Mutating a minibinder against an Oceanobacter DUF1566 protein

The target is a DUF1566 domain-containing protein from an unclassified Oceanobacter.

Target sequence: MAALLSSVAVADSDNECLSLGDLTDNDDGTVTDADAGLMWSMCPLNMTWTDGDCVGEDEDEQGYLSWSLALNYASELVLGDYSDWRLPNINELRTLVERNCSSFAINDAVIWIDTDNYVVKYWSSTTYVSSPDTARVVDFQSGGEEAVSKGEYDYTAVARAVRDID

Starting minibinder sequence: QLKKYEELARKIEIRNLRQQIEQLEEYFETGDKRLVERAGLSYAKNENGEISEDQSREEIREEYELIKEFLKELEAQ

Predicted structure:
């Protein structure tokens, strides 16, 4: 498993990417995308950044949320001495899609994603207004998008928070 | 407790829809394409993958009208 650590070369996760983004790991659980003017939580909302890692409280909990919970949990997040976190809109979330990777459509060397369990569908805050009981989701395995039910018991995607850099 | 979260989510959605509308109205006035991206919309592309400005603007206006209709419905709840 020599390639488990991030590098420009192939990892044992089999997700090889060309390095095209300028994502900066701030070493506090936040990741800066200066070109987009955005800051991301390194971990999904169900996990906590601890000493460079994303740690969940329950190994069997994969972090699936309803859309309502995703919106609320992102807005309640306090991380990196910031409290202005939110659920990203579809275009912001789309900026994390990297199509030059071999196995997953994201550079998972900087933004943590659960590739082992294929927990790859992420909520955006964008309602699909042609069918407004659904919201837009990015699937980070394919890089594609889909509209997913906002039902209060539809725990079908996970979430990551974003904030504007000011 | 679930009712509280549903009420807050509705407030967040209303705020987000209002922001989308404001951004798109400014786009129609200024032509600033970054406002379309901030509002969560995409540009139309032709068969060659090229952006068609006229088709994109028409499709963006159609979605803008749908956003306004949905916001009106949501606020009436």
């Amino acid at each position: 498993m020599a390639a488990l650590l991030s590098s420009v070369a192939v990892a044992d996760s089999d997700n090889e990417c060309l390095s095209l983004g300028d994502l900066t790991d701030n070493d506090d659980g936040t990741v800066t995308d200066a070109d987009a003017g955005l800051m991301w939580s390194m971990c999904p909302l169900n996990m906590t950044w601890t000493d460079g890692d994303c740690v969940g409280e329950d190994e069997d909990e994969q972090g699936y949320l309803s859309w309502s919970l995703a919106l609320n949990y992102a807005s309640e997040l306090v991380l990196g001495d910031y409290s202005d976190w939110r659920l990203p809109n579809i275009n912001e979330l789309r900026t994390l899609v990297e199509r030059n990777c071999s196995s997953f459509a994201i550079n998972d060397a900087v933004i943590w994603i659960d590739t082992d369990n294929y927990v790859v569908k992420y909520w955006s805050s964008t309602t699909y207004v042609s069918s407004p009981d659904t919201a837009r989701v990015v699937d980070f395995q394919s890089g594609g998008e889909e509209a997913v039910s906002k039902g209060e018991y539809d725990y079908t995607a996970v979430a990551r928070a974003v904030r504007d850099i000011d | 407790q679930l009712k509280k979260y549903e009420e807050l989510a509705r407030k967040i959605e209303i705020r987000n829809l209002r922001q989308q509308i404001e951004q798109l109205e400014e786009y129609f006035e200024t032509g600033d394409k970054r406002l379309v991206e901030r509002a969560g919309l995409s540009y139309a592309k032709n068969e060659n993958g090229e952006i068609s400005e006229d088709q994109s603007r028409e499709e963006i206006r159609e979605e803008y009208e749908l956003i306004k209709e949905f916001l009106k419905e949501l606020e009436a709840q």

All structures and mutation effects described here come from computation, and none has been measured in an experiment.

What happens when binder Glu6, in the first helix, is changed to Lys? The calculation rates the mutant about level with the starting design, which remains the incumbent, the best design so far. Glu6 hydrogen-bonds to target Ser68 and lies against the similarly charged target Glu152. Lys turns that pairing into a salt bridge but gives up Ser68. In the binder's loop, Leu41 and Ser42 lose hydrogen bonds while Gly40 gains one, so gains and losses may cancel.

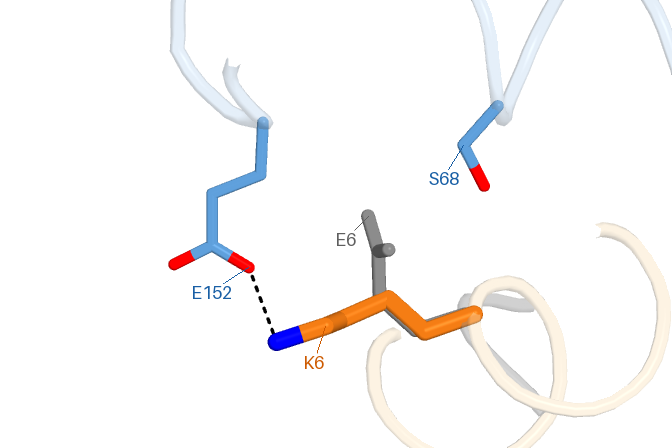
Binder Glu6 to Lys beside target Ser68 and Glu152, with the old side chain gray, the new one orange and target residues blue. Only one of the repeated predictions is pictured each time, with dashes for its possible hydrogen bonds; the text counts only contacts that most of the models share.

How does the binder fare with Glu6 to Asn plus Glu37 to Leu? Predicted binding is essentially unchanged, and neither mutation is kept. The neutral Asn hydrogen-bonds to target Ser68 and Glu152. Binder position 37, in the second helix, bonds to target Asn91 through its backbone, which Leu also manages here.

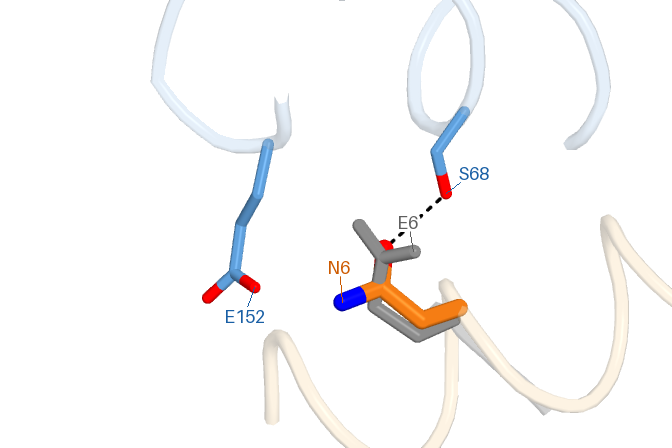
Binder Glu6 to Asn, with target Ser68 and Glu152.

What about Leu8 to Met with Glu13 to Arg, both in the binder's first helix? The pair is strongly disfavored by the calculation. Leu8 only grazes target Asn72, but Glu13 rests on target Trp67, hydrogen-bonds to Thr127 and forms a salt bridge with Lys150. The mutant cannot be placed reliably on the target. A positive Arg facing that lysine is a plausible cause, though Met8 may contribute.

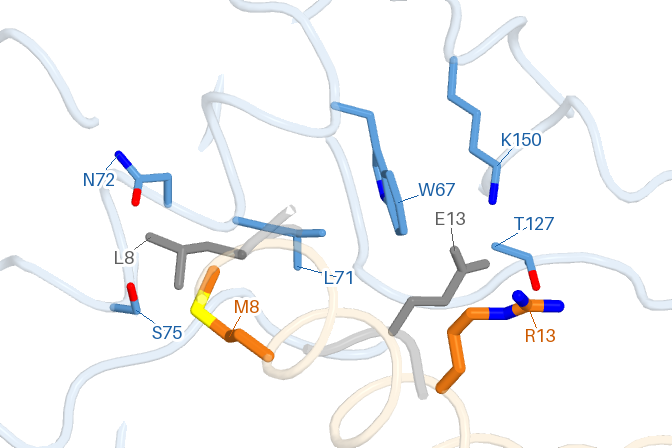
Binder Glu13 to Arg and Leu8 to Met, with target Trp67, Leu71, Asn72, Ser75, Thr127 and Lys150.

Does Leu66 to Met, in the binder's third helix, make a difference? It roughly ties with the incumbent in silico, so Leu stays. Both hydrophobic side chains lie against target Val129, which seems to accept either. The backbone hydrogen bond from binder Leu41 to target Asn91 disappears at no evident cost.

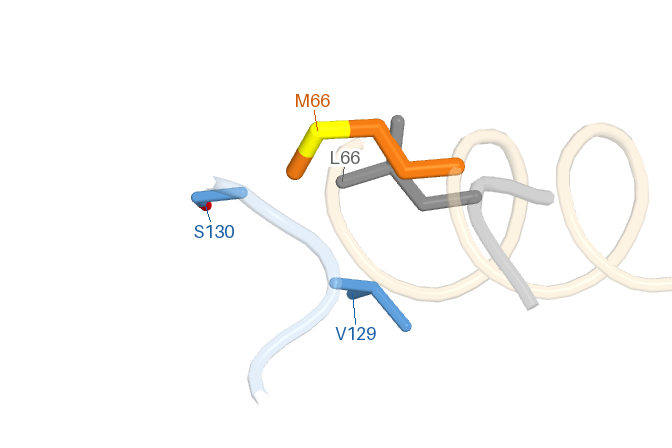
Binder Leu66 to Met, with target Val129 and Ser130.

What does binder Glu13 to Trp do on its own? It is predicted to impair binding severely, and no trustworthy bound arrangement emerges. This time the effect belongs to position 13 alone. Trp cannot form a salt bridge with target Lys150, and its large ring probably fits poorly where Glu meets target Trp67 and Thr127.

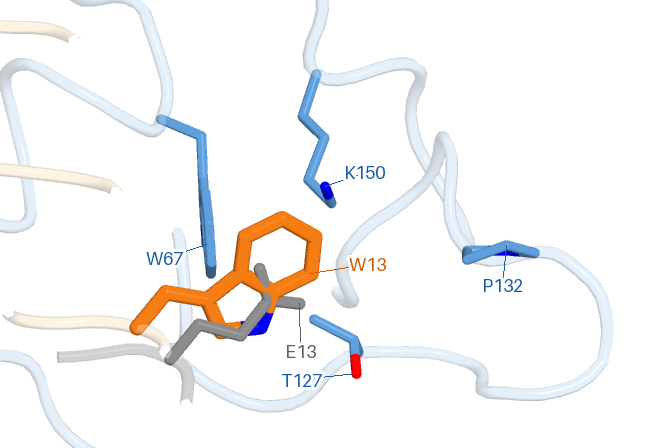
Binder Glu13 to Trp, with target Trp67, Thr127, Pro132 and Lys150.

And Ile67 to Tyr, in the binder's third helix? This mutant underperforms in silico by a wide margin. Tyr still touches target Val129, as Ile does, but binder Glu63 loses its contact with that valine. Hydrogen bonds from binder Tyr5 to target Asn72 and from binder Ser42 to target Arg94 also go. The bulkier ring may keep the binder from seating properly.

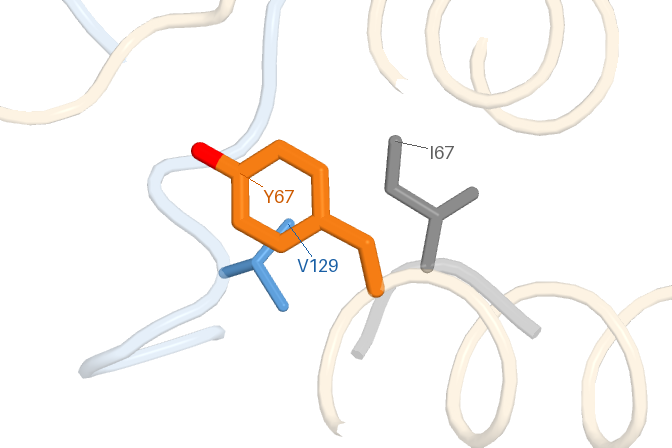
Binder Ile67 to Tyr, with target Val129.

What follows from changing binder Leu2 to Met and Gly40 to Leu? The calculation disfavors the combination. Position 2, in the first helix, trades a faint contact with target Tyr153 for one with Glu152. In the loop, Gly40 skims target Asn89, Ile90 and Asn91, whereas Leu just reaches Arg94. The binder shifts, and its Arg15 comes near the similarly charged target Arg86. The loop may lack room for Leu, but the mutations are not tested separately.

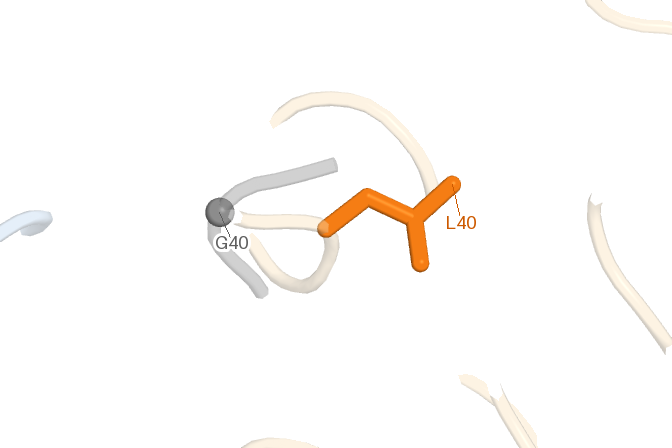
Binder Gly40 to Leu, with the old binder laid onto the new pose and no target residue close enough to draw.

How do Tyr5 to Arg and Glu6 to Tyr work together in the binder's first helix? The calculation has no real preference, and the starting design stays. Arg5 retains the tyrosine's contacts with target Leu69 and Asn72 but not those with Tyr73 and Ser68. Tyr6 lies against target Glu152 without charge repulsion, though also without the bond to Ser68. The original side chains thus appear replaceable.

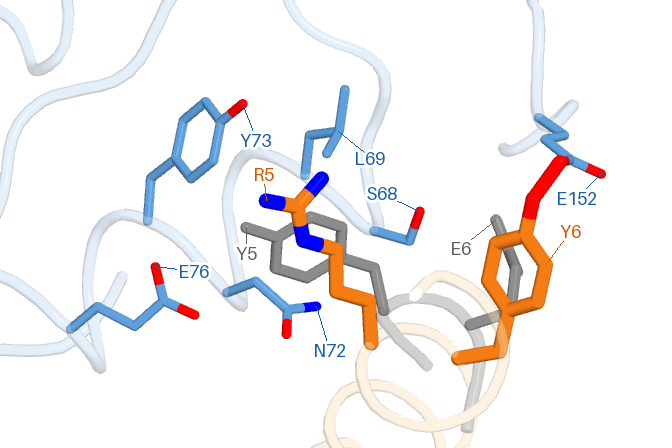
Binder Tyr5 to Arg and Glu6 to Tyr, with target Ser68, Leu69, Asn72, Tyr73, Glu76 and Glu152.

What is the effect of Glu13 to Tyr with Asn16 to Asp, further along that helix? Binding is predicted to be greatly impaired, and the model finds no dependable placement. Binder Asn16 has only slight contact with target Leu71 and Ser125, so suspicion falls mainly on position 13. Arg, Trp and Tyr are all larger than Glu, and all remove the negative charge that pairs with target Lys150.

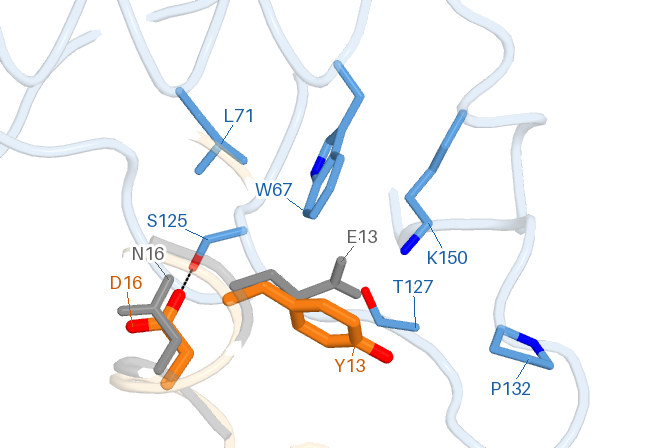
Binder Glu13 to Tyr and Asn16 to Asp, with target Trp67, Leu71, Ser125, Thr127, Pro132 and Lys150.

What about binder Tyr5 to Glu? It is favored by the calculation and becomes the incumbent, so the following mutants are built on it. Glu keeps the backbone hydrogen bond to target Asn72 but loses the one to Ser68, along with the ring's packing against Leu69, Asn72 and Tyr73. New hydrogen bonds join the backbone of binder Ala9 to target Asn72, and binder Ser42 to target Arg136. A smaller, polar residue may let the helix settle better around Asn72, although the contacts do not fully explain the gain.

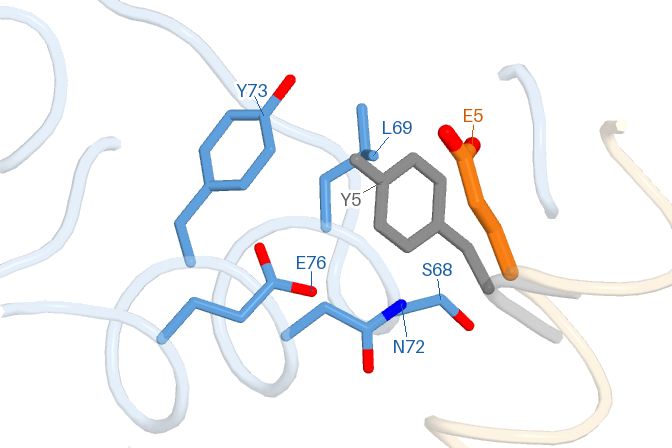
Binder Tyr5 to Glu, with target Ser68, Leu69, Asn72, Tyr73 and Glu76.

How does the binder respond to Ala9 to Trp with Val36 to Ser? The mutant underperforms badly in silico, and its position on the target becomes uncertain. Val36, in the second helix, hardly meets target Asn91, while Ala9 sits directly against target Ser68 and bonds to Asn72 through its backbone. Crowding by Trp in that close approach is the likelier explanation.

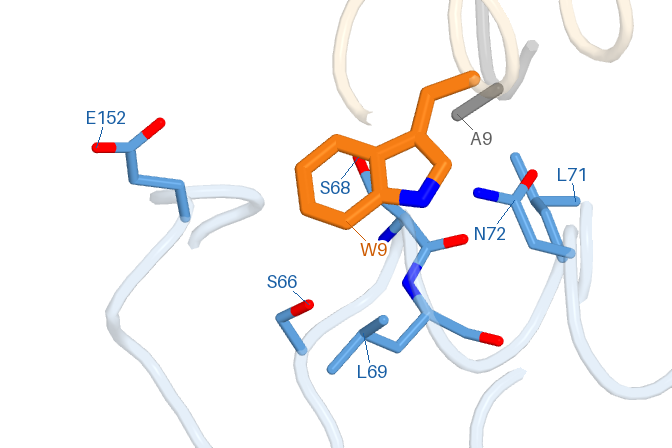
Binder Ala9 to Trp, laid onto the earlier design's pose, with target Ser66, Ser68, Leu69, Leu71, Asn72 and Glu152.

What if binder Leu8 goes to Ser and Glu37 to His? The computed result is about the same, and the incumbent stands. Ser8 replaces packing against target Asn72 with a hydrogen bond. His37 preserves the backbone bond to target Asn91 and also leans on that residue, while binder Ser42 loses its bond to target Arg136. These target asparagines seem to accept different kinds of neighbor.

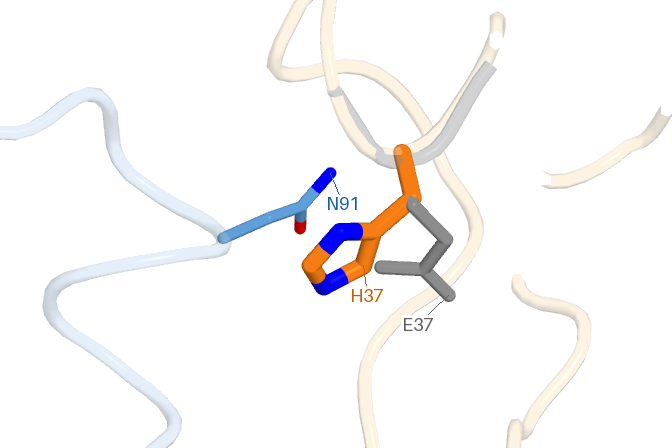
Binder Glu37 to His, with target Asn91.

What does binder Glu37 to Leu do alone? It is predicted to impair binding. Leu rests against target Asn91, but the backbone hydrogen bond to it is gone, and binder Glu63 loses touch with target Val129. The earlier Leu37 and His37 double mutants both keep that bond and hold level, which suggests that backbone placement matters more here than side-chain identity.

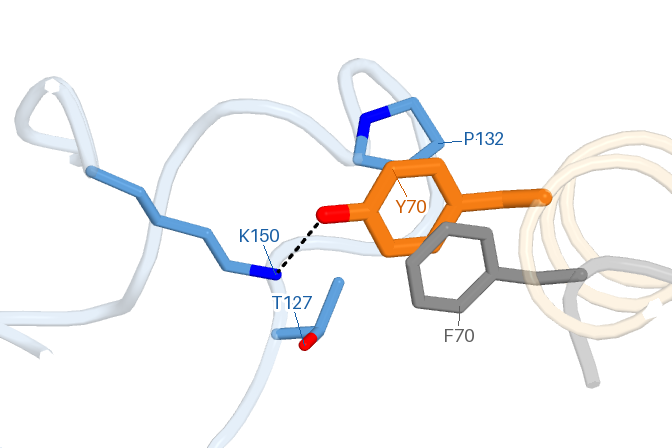
Binder Phe70 to Tyr, with target Thr127, Pro132 and Lys150.



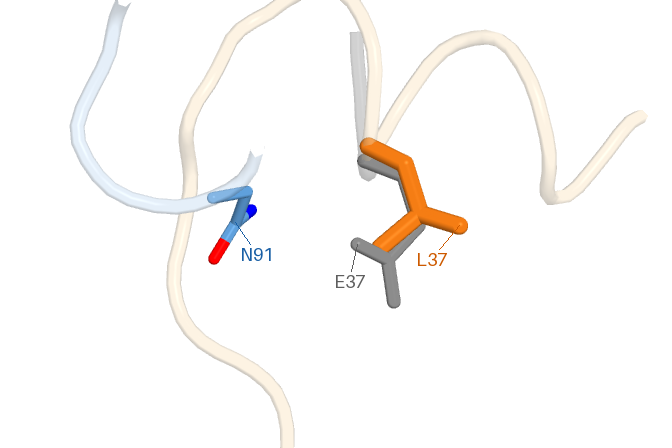
Binder Glu37 to Leu, with target Asn91.

And what of binder Glu63 to Gly with Phe70 to Tyr, the third-helix pair tried just before that single mutant? It is disfavored by the calculation. Gly gives up most of the contact with target Val129, and Tyr keeps the ring's packing against target Pro132 but not Thr127. The binder shifts and makes some new contacts, but its Glu13 loses the hydrogen bond to target Thr127, and backbone bonds to target Asn89 and Asn91 disappear. Gly may loosen the helix, though neither mutation is isolated.

How does Glu37 to Leu fare alongside Ala39 to Gly, also in the binder's second helix? The pair underperforms the incumbent in silico. Leu37 lies against target Asn91, but its backbone bond moves to Asn89, which position 39 only brushes as either Ala or Gly. Binder Val36 picks up a backbone bond to target Asn91, and salt bridges form from binder Arg38 to target Asp164 and from binder Glu63 to target Arg136. These additions apparently fail to make up for the altered backbone arrangement.

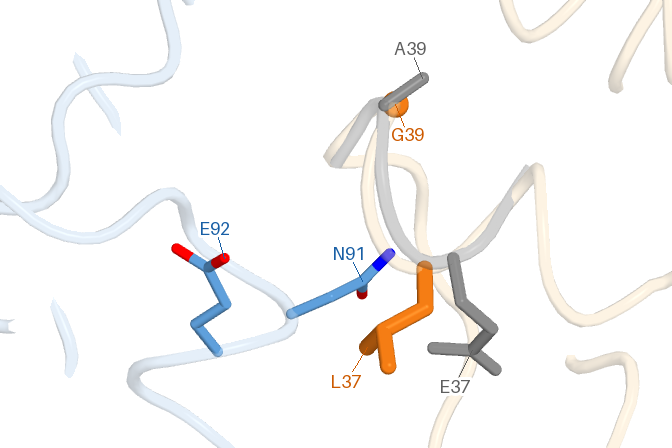
Binder Glu37 to Leu and Ala39 to Gly, with target Asn91 and Glu92.

What comes of binder Leu8 to Phe with Ala9 to Asn? The calculation heavily disfavors it. Both residues touch more of the target: Phe8 adds Leu71 and Ser75 to Asn72, and Asn9 adds Trp67, Leu71 and a hydrogen bond to Ser68. But the binder moves, breaking the backbone bonds from its Glu5 to target Asn72 and from its Glu37 to target Asn91. As with Trp9, extra bulk may push the helix out of place.

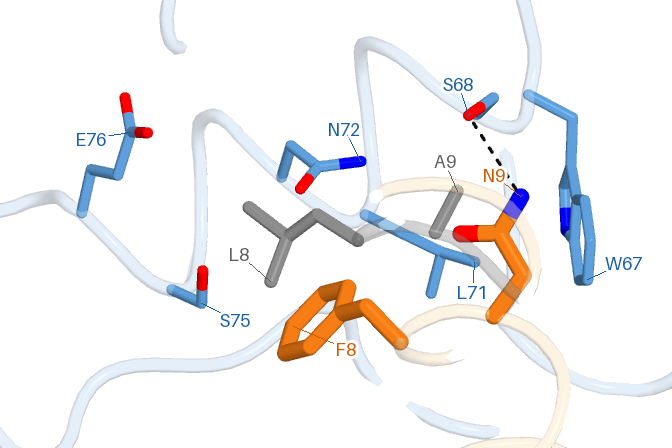
Binder Ala9 to Asn and Leu8 to Phe, with target Trp67, Ser68, Leu71, Asn72, Ser75 and Glu76.

Do Glu5 to Gln and Leu66 to Ile change the binder's prospects? Together they are predicted to impair binding. Gln5 retains the backbone bond to target Asn72, and Ile66 still meets target Val129, so the contacts offer no explanation. Either the lost charge or the different branching of Ile could matter.

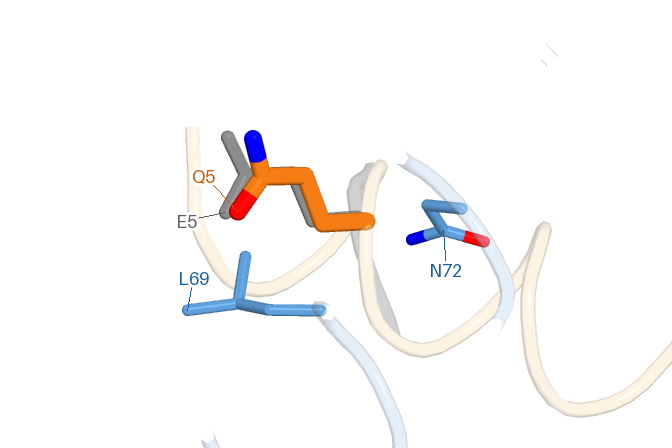
Binder Glu5 to Gln, with target Leu69 and Asn72.

What happens with binder Tyr43 to Leu and Phe70 to Tyr? This mutant outperforms the incumbent in silico, and both mutations are kept. In the loop, Tyr43 only grazes target Asn91, and Leu makes no lasting target contact. Tyr70 preserves the ring's packing against target Thr127 and Pro132 and adds a hydrogen bond to Lys150, while binder Ser42 loses its bond to target Arg136. The new hydroxyl is an appealing explanation, but Leu43 may contribute, and Tyr70 is disfavored when paired with Gly63, where it makes no such bond.

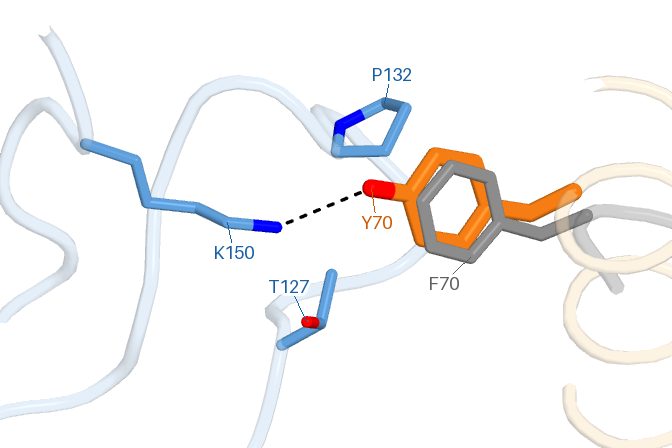
Binder Phe70 to Tyr, with target Thr127, Pro132 and Lys150.

The best design overall therefore carries Tyr5 to Glu, Tyr43 to Leu and Phe70 to Tyr. The calculation strongly favors it over the start and models its interface with confidence.

Final sequence: QLKKEEELARKIEIRNLRQQIEQLEEYFETGDKRLVERAGLSLAKNENGEISEDQSREEIREEYELIKEYLKELEAQ

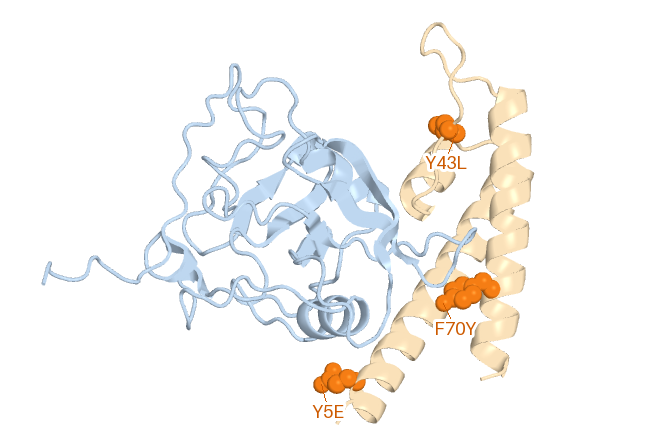
The whole final complex, with the target pale blue, the binder pale orange and side chains that differ from the start as orange spheres.

What does this target want from a binder? The predictions most clearly favor Glu at binder position 13, against target Trp67, Thr127 and Lys150. Along the same binder helix they favor a small Ala9 against target Ser68 and Glu over Tyr at position 5 beside target Asn72, while the unmutated Ile12 covers target Leu71. Binder position 6 accepts varied side chains. On the binder's third helix, Glu63 and the aliphatic residues at 66 and 67 gather around target Val129, and Tyr70, favored in company with Leu43, combines ring packing with a bond to target Lys150. Binder positions 37, 38 and 41 hold target Asn89 and Asn91 through backbone hydrogen bonds.

The predictions argue against large replacements for binder Glu13, Tyr at 67, and changes that break the backbone bond from binder position 37 to target Asn91. On the weaker evidence of paired mutations, they also discourage bulk at binder positions 9 and 40 and Gly at 63. Extra contacts are no sure gain in predicted binding when they displace the ones already in place.